# Designing a minibinder for a Sneathiella UPF0235 protein

The target was CMN55_05465, a UPF0235 family protein from the bacterium Sneathiella. Its binding site lay across several β-strands and the neighboring loops, with small contributions from helices.

Target sequence: MTLPVRRGAAGAFLDIRLTPGAAQNRIEEIFMDGDGRVRLKVKVTAIPEKGKANEALVKLLAKSLKCGKGRIEVAAGKLDRNKTVLVLGDPAETEIDIKKWLETV

Starting minibinder, 75 residues long: SSENYSEREKREIMYRVLGYYYIAKQAKAEGDEEYEEYAKNKLRRIFRDNDIDEELLRQIEEFIKREGIEFDYLH

In silico complex, binder last:
């Protein structure tokens, strides 16, 4: 099964489908989007205004990955529900860490 | 200065610099001036906070130049 993570030069990219305004903050399933990309579905309670949903996404991921928020940035799709998140660090190490983490969510 | 950093520490600085450089480029391509400036400010803080000398700067620039070519293949 293809995973929504790929190695970059500065760490690893994680492909996300973000649903704001949800009842709970939750990291949900991996799914294949209609564009053929595999994404991790994430729900946040934050409303989709003034970067609040992105901030909530970063906080939720940092908590789940047990890493500092300073390692996590929205790298693409800042205004789109389909986002790419960059987790900064050694590319090979970070990709492995995210793959292991995906087994637990 | 570069003489004060282990090779691992130098690589960690380079990953952060390259990461925010990538984010600044992507924000510019998307027309997000505010986010571009955010990424550039992060770069300025990294350079200031790590007391980067000319040798370390050259190493970072060389790393970015090399990796920037590879980024084009990812898009």

All structures and binding outcomes here were computational predictions, not experimental measurements.

In the starting model, the binder's first helix lay against target strand residues F13, E73, A75 and L88. Binder tyrosines Y20, Y35 and Y38, from the first and second helices, hydrogen-bonded to target E73. On one side, binder Y15 and L18 met the target loops bearing A9, A10, G89 and D90. On the other, binder E30 and Y35 reached the target loop at G77 and K78.

A script chose the mutations. Each candidate was made from the baseline, meaning the best design up to that point, and was compared with it.

## The helices over the target's strands

Candidate 1 combined the binder mutations G19K, Y22A and Y38F. In the first helix, G19 had grazed target A10, L86 and L88, and Y22 had rested against target F13 and A75. In the second, Y38 had packed against target E73 and hydrogen-bonded to it. The candidate was strongly disfavored by the calculation, and no reliable binding pose emerged. Lysine may have been too large for the space beside glycine, alanine removed an aromatic surface, and phenylalanine lacked the hydrogen-bonding hydroxyl. Any of these could have contributed.

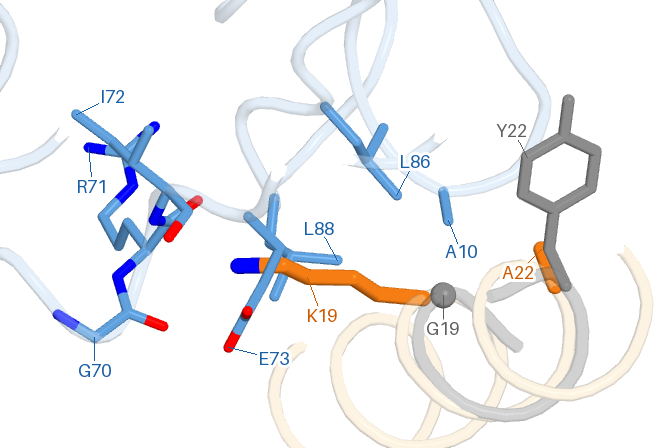
G19K and Y22A are laid onto the earlier pose near target A10, E73, L86 and L88, with old side chains in gray, new ones in orange and target residues in blue. The close-ups each come from a single predicted structure, whose polar contacts are dashed; only those that persist from model to model count as bonds in the text.

Candidate 2 carried F71P, in a binder loop that had no lasting contact with the target. The mutation was predicted to be tolerated, but it offered no gain and was not kept. Proline made no steady contact either. Elsewhere, binder Y35 lost its hydrogen bond to target E73, which suggested that this particular bond was dispensable.

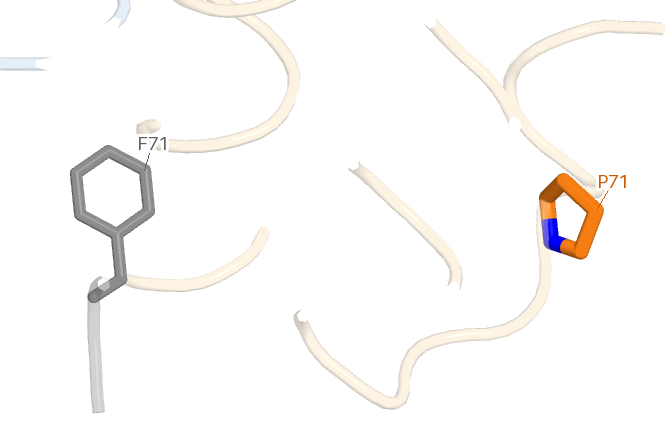
F71P is shown with the old binder laid onto the new pose and no target residue near enough to draw.

Candidate 3 brought together Y15V, Y38H and L74D. Binder Y15, in the first helix, had lain against target A10, G89, D90 and P91 and hydrogen-bonded to D90. Binder Y38 had engaged target E73, while loop residue L74 had no stable contact. Predicted affinity decreased sharply, and the binder could not be placed with confidence. Valine has neither the reach nor the hydroxyl of tyrosine, and histidine might have been too short to meet E73, but the effects could not be separated.

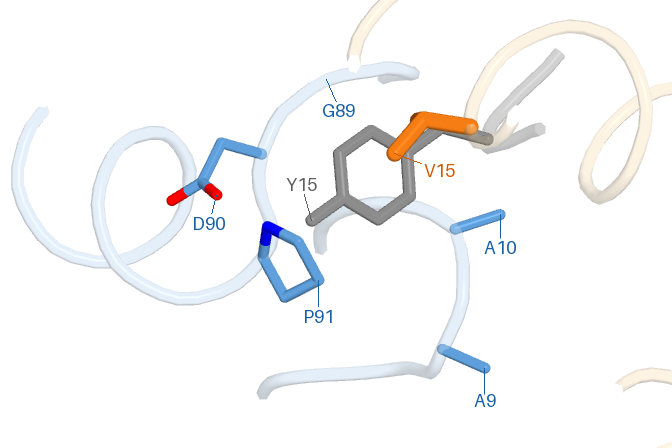
Y15V is shown beside target A9, A10, G89, D90 and P91.

## Around the target's E73

Candidate 4 contained N4G, Y38R and F63L. Binder N4 lay in a loop without steady contact, Y38 bonded to target E73, and F63 in the third helix brushed target A9. Predicted binding was essentially unchanged, so the starting design remained the baseline. R38 formed a salt bridge with E73, G4 and L63 made no lasting contact, and binder Y35 again lost its bond to E73. Pairing a positive side chain with the carboxylate plausibly made up for the missing tyrosine.

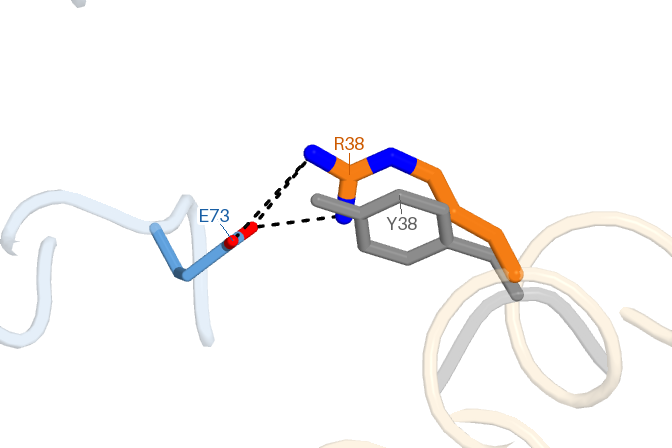
Y38R is shown with target E73.

Candidate 5 made the single mutation Y20K in the first helix, where tyrosine had hydrogen-bonded to target E73 and packed against E73 and L88. It was predicted to bind far more weakly, and the model gave no dependable pose. Although lysine can pair with glutamate, a positive charge was evidently not enough here. The tyrosine probably mattered because its rigid ring covered nonpolar surface while holding a hydroxyl next to the carboxylate.

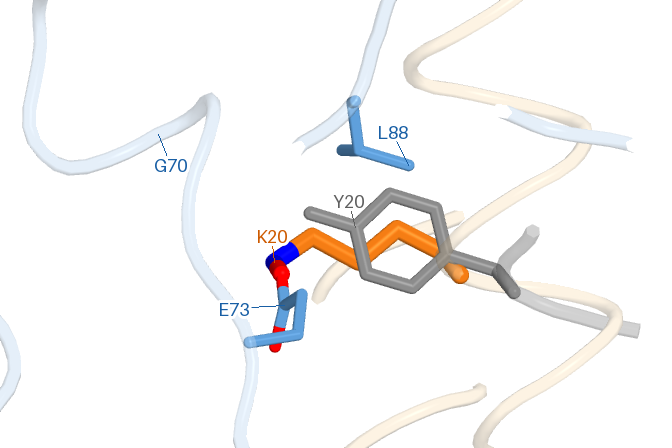
Y20K is shown near target G70, E73 and L88.

Candidate 6 joined Y15W, Y20R and E67M. Binder Y15 had contacted the patch around target D90, Y20 had met target E73 and L88, and E67 in the third helix had lightly touched target A9. The combination was predicted to be severely damaging, with no trustworthy pose to inspect. Arginine may have shared lysine's shortcomings at position 20, and tryptophan could not supply the hydroxyl of Y15, though neither mutation was tested alone.

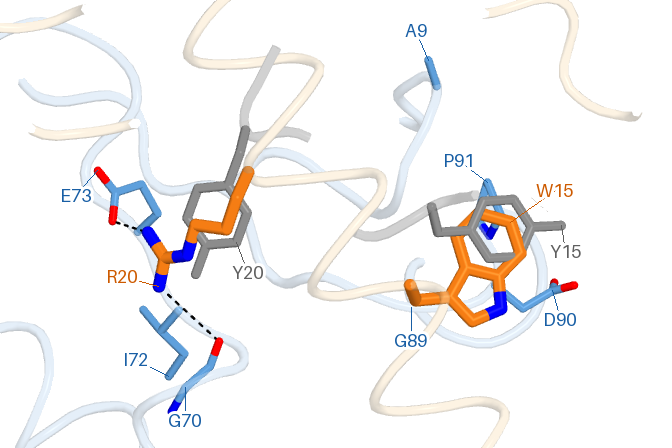
Y15W and Y20R are shown with target residues including A9, E73, G89, D90 and P91.

## The flanks of the first and third helices

Candidate 7 introduced E12W early in the first helix, where glutamate had made no steady contact. It was predicted to bind more tightly and became the baseline. W12 packed against target R71 and L88, while binder Y20 gave up its own contact with L88. The broad indole ring probably extended the interface by covering the leucine and part of the long arginine side chain. Because the mutation stood alone, the gain could be assigned to it.

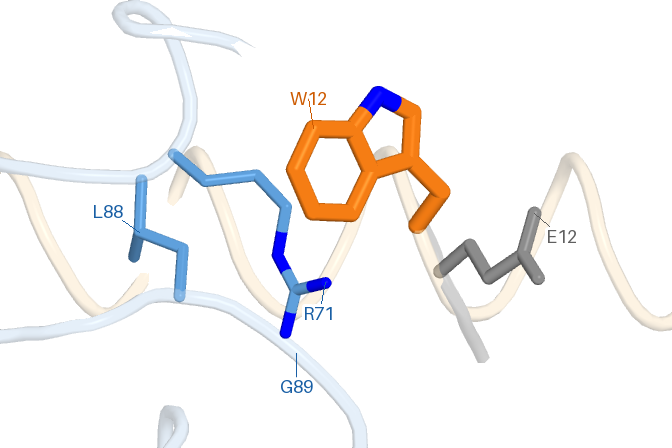
E12W is shown with target R71, L88 and G89.

Candidate 8 added Y21G, I64L and Y73K to the W12 baseline. These binder positions, in the first helix, the third helix and a loop respectively, had no sustained contact with the target. The calculation showed no clear preference, and the set was not retained. The new residues also stayed out of the interface. Glycine often destabilizes helices, but no net penalty appeared here.

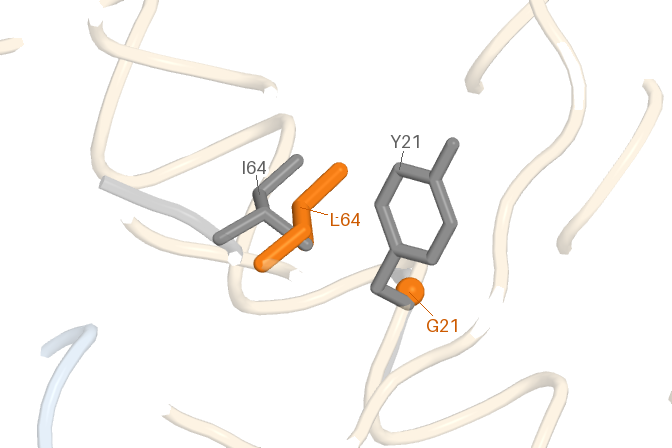
Y21G and I64L are shown with no target residue close enough to draw.

Candidate 9 tested E67N alone, at a third-helix position that now rested against target A9. Predicted affinity held level, and the baseline stayed as it was. Asparagine kept the A9 contact, which apparently required neither the charge nor the full length of glutamate.

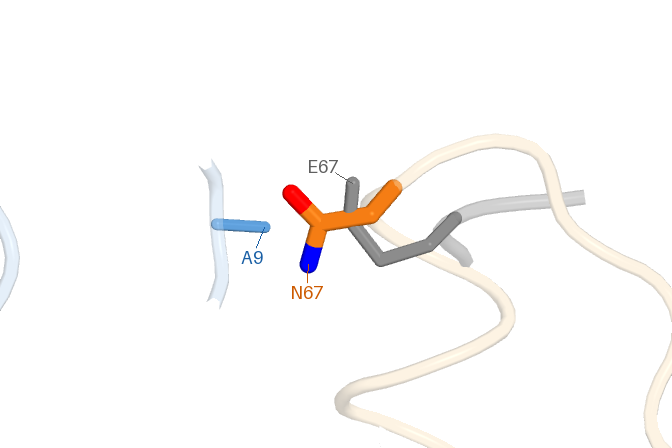
E67N is shown next to target A9.

Candidate 10 combined E67N with A29K in the first helix and R58K in the third. Of the original residues, only E67 had a steady contact, with target A9. The mutations were predicted to be tolerated and were not carried forward. N67 again met A9, and neither lysine engaged the target, consistent with a largely unaltered interface.

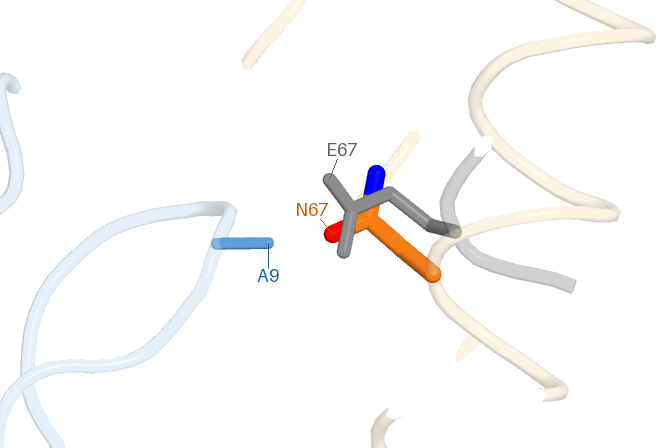
E67N of candidate 10 is shown with target A9.

## The target loop from G77 to L79

Candidate 11 carried E30I, K42Y and F63Q. Binder E30, in the first helix, had hydrogen-bonded to the backbone of target G77. K42 in the second helix had only skimmed target E73, as F63 had target A9. The candidate was predicted to bind much worse. I30 and Y42 made no stable contact, Q63 still grazed A9, and binder Y35 lost the packing against target V74 that it had in the baseline. An isoleucine side chain cannot form hydrogen bonds, so loss of the G77 link was a plausible contributor, though it was not isolated.

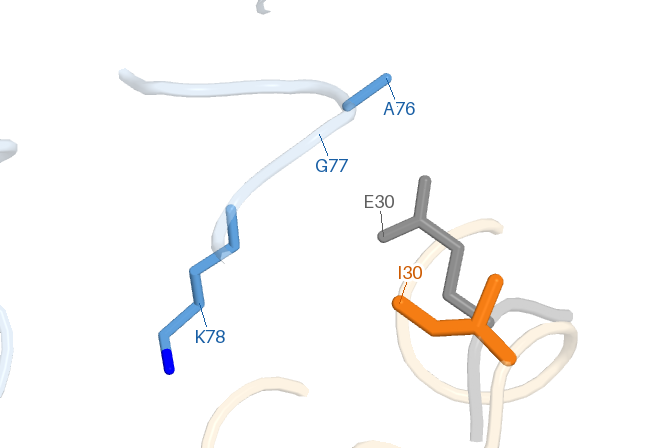
E30I is shown near target A76, G77 and K78.

Candidate 12 comprised R16K, D32K and E67I. Binder R16 in the first helix had brushed target L88, loop residue D32 had lightly touched target K78 and L79, and E67 had lain against target A9. The calculation heavily disfavored this set. K16 and I67 preserved their predecessors' contacts, but K32 had no steady partner, and binder Y35 again lost its packing against target V74. Reversing a charge near target K78 might have repelled this end of the binder, although the other mutations could not be excluded.

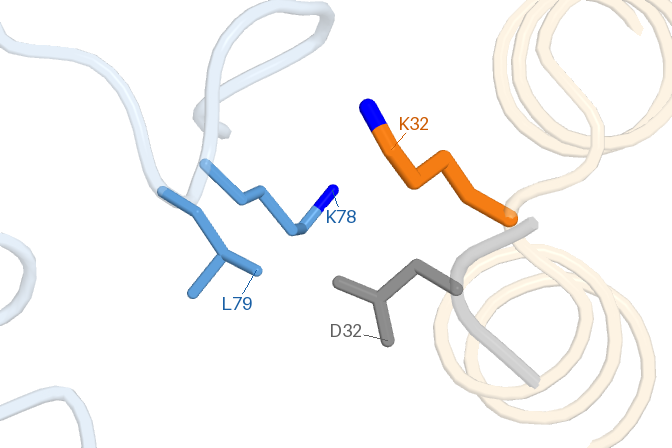
D32K is shown with target K78 and L79.

## The surface outside the contact patch

Candidate 13 isolated A29K, at a first-helix position without steady target contact. It was predicted to bind about as well as the baseline and was set aside. As in candidate 10, the lysine found no partner on the target, which probably explained the lack of effect.

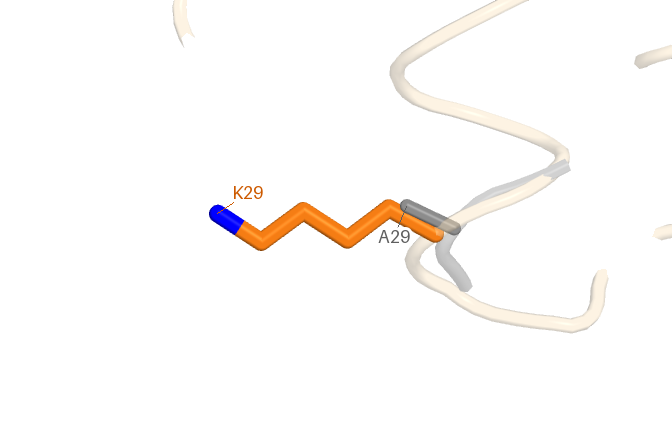
A29K is shown with no target residue within drawing distance.

Candidate 14 made the mutation E61K in the third helix, where glutamate had not engaged the target. Predicted affinity scarcely moved, and the baseline was retained. The lysine also made no lasting contact, suggesting that the sign of the charge mattered little at this position.

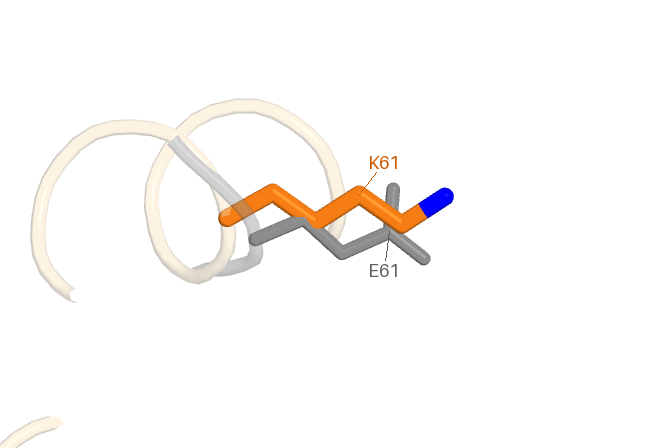
E61K is shown without target residues, as none lay close enough.

## Around the target's A9 and A10

Candidate 15 combined L18A, I64L and E67N. In the baseline, binder L18 in the first helix and E67 in the third both lay against target A9, while I64 had no steady contact. Predicted affinity increased, and all three mutations joined W12 in the new baseline. A18 only grazed target A10, L64 remained outside the interface, N67 kept the A9 contact, and binder W12 gained packing against target G89. A smaller residue at position 18 may have let the helix settle differently. However, although the other two mutations had appeared in neutral candidates, L18A was never tested alone, so the gain belonged to the combination.

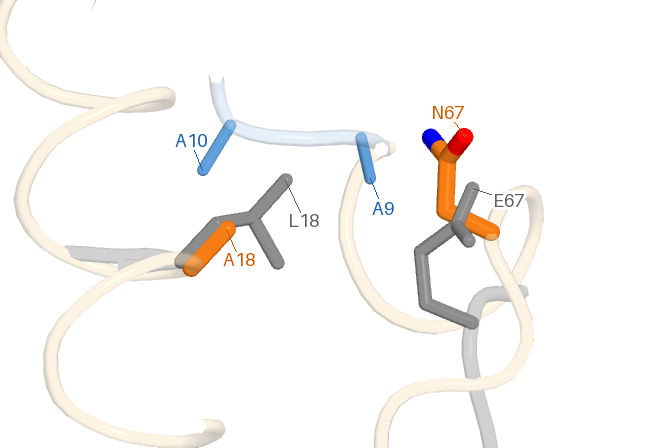
L18A and E67N are shown beside target A9 and A10.

Candidate 16 added M14I in the first helix, L43V in the second and Y73K in a loop. None of the replaced binder residues had steadily touched the target. The set was predicted to be advantageous and was carried forward. The new residues made no stable contact either, but binder F63 now packed against target A9. A small shift among the helices was possible, but the contacts did not reveal how the mutations helped or which one mattered.

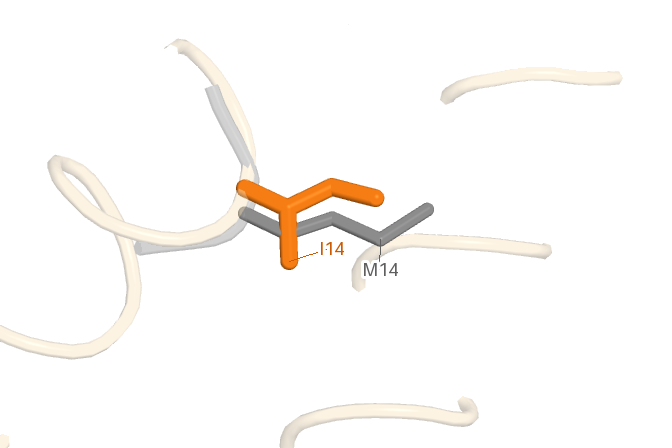
M14I is shown with no target residue near enough to include.

## The whole interface

Candidate 16 was the best design overall, carrying E12W, M14I, L18A, L43V, I64L, E67N and Y73K. It was predicted to bind far better than the starting design, and its interface was modeled with confidence.

Final sequence: SSENYSEREKRWIIYRVAGYYYIAKQAKAEGDEEYEEYAKNKVRRIFRDNDIDEELLRQIEEFLKRNGIEFDKLH

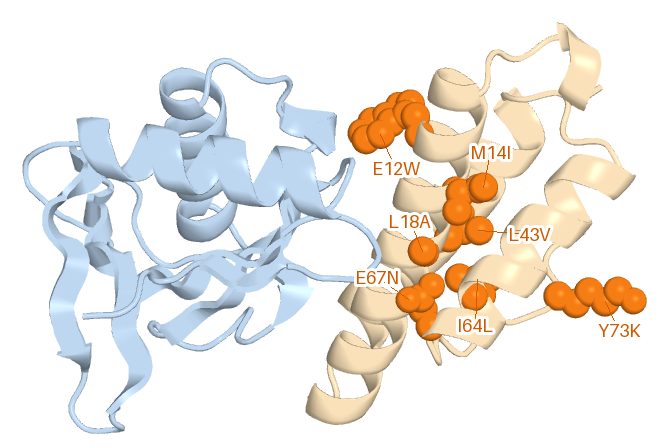
The final complex is shown with the target in pale blue, the binder in pale orange and the side chains that differ from the start as orange spheres.

The predictions favored a binder that combined aromatic packing with well-placed hydrogen bonds. The clearest evidence supported tyrosine at binder position 20, against target E73 and L88, and tryptophan at position 12, against target R71 and L88. Position 38 appeared to suit a long hydrogen-bond donor for target E73, either tyrosine or arginine. At one end of the site, binder Y15 covered target A10 and G89 through P91 and bonded to D90. At the other, binder E30 bonded to the backbone of target G77, while binder Y35 bonded to target E73 and the V74 backbone and lay against V74 and K78.

The favored design completed this surface with binder Y22 on target F13, I23 on target E73 and A75, and F63 and N67 on target A9, and it accommodated a small alanine at position 18. The predictions argued directly against replacing binder Y20 with lysine. Less certainly, because the mutations came in groups, they argued against bulk at position 19, replacing Y15 or Y22, a nonpolar residue at position 30, and a positive charge at position 32 near target K78.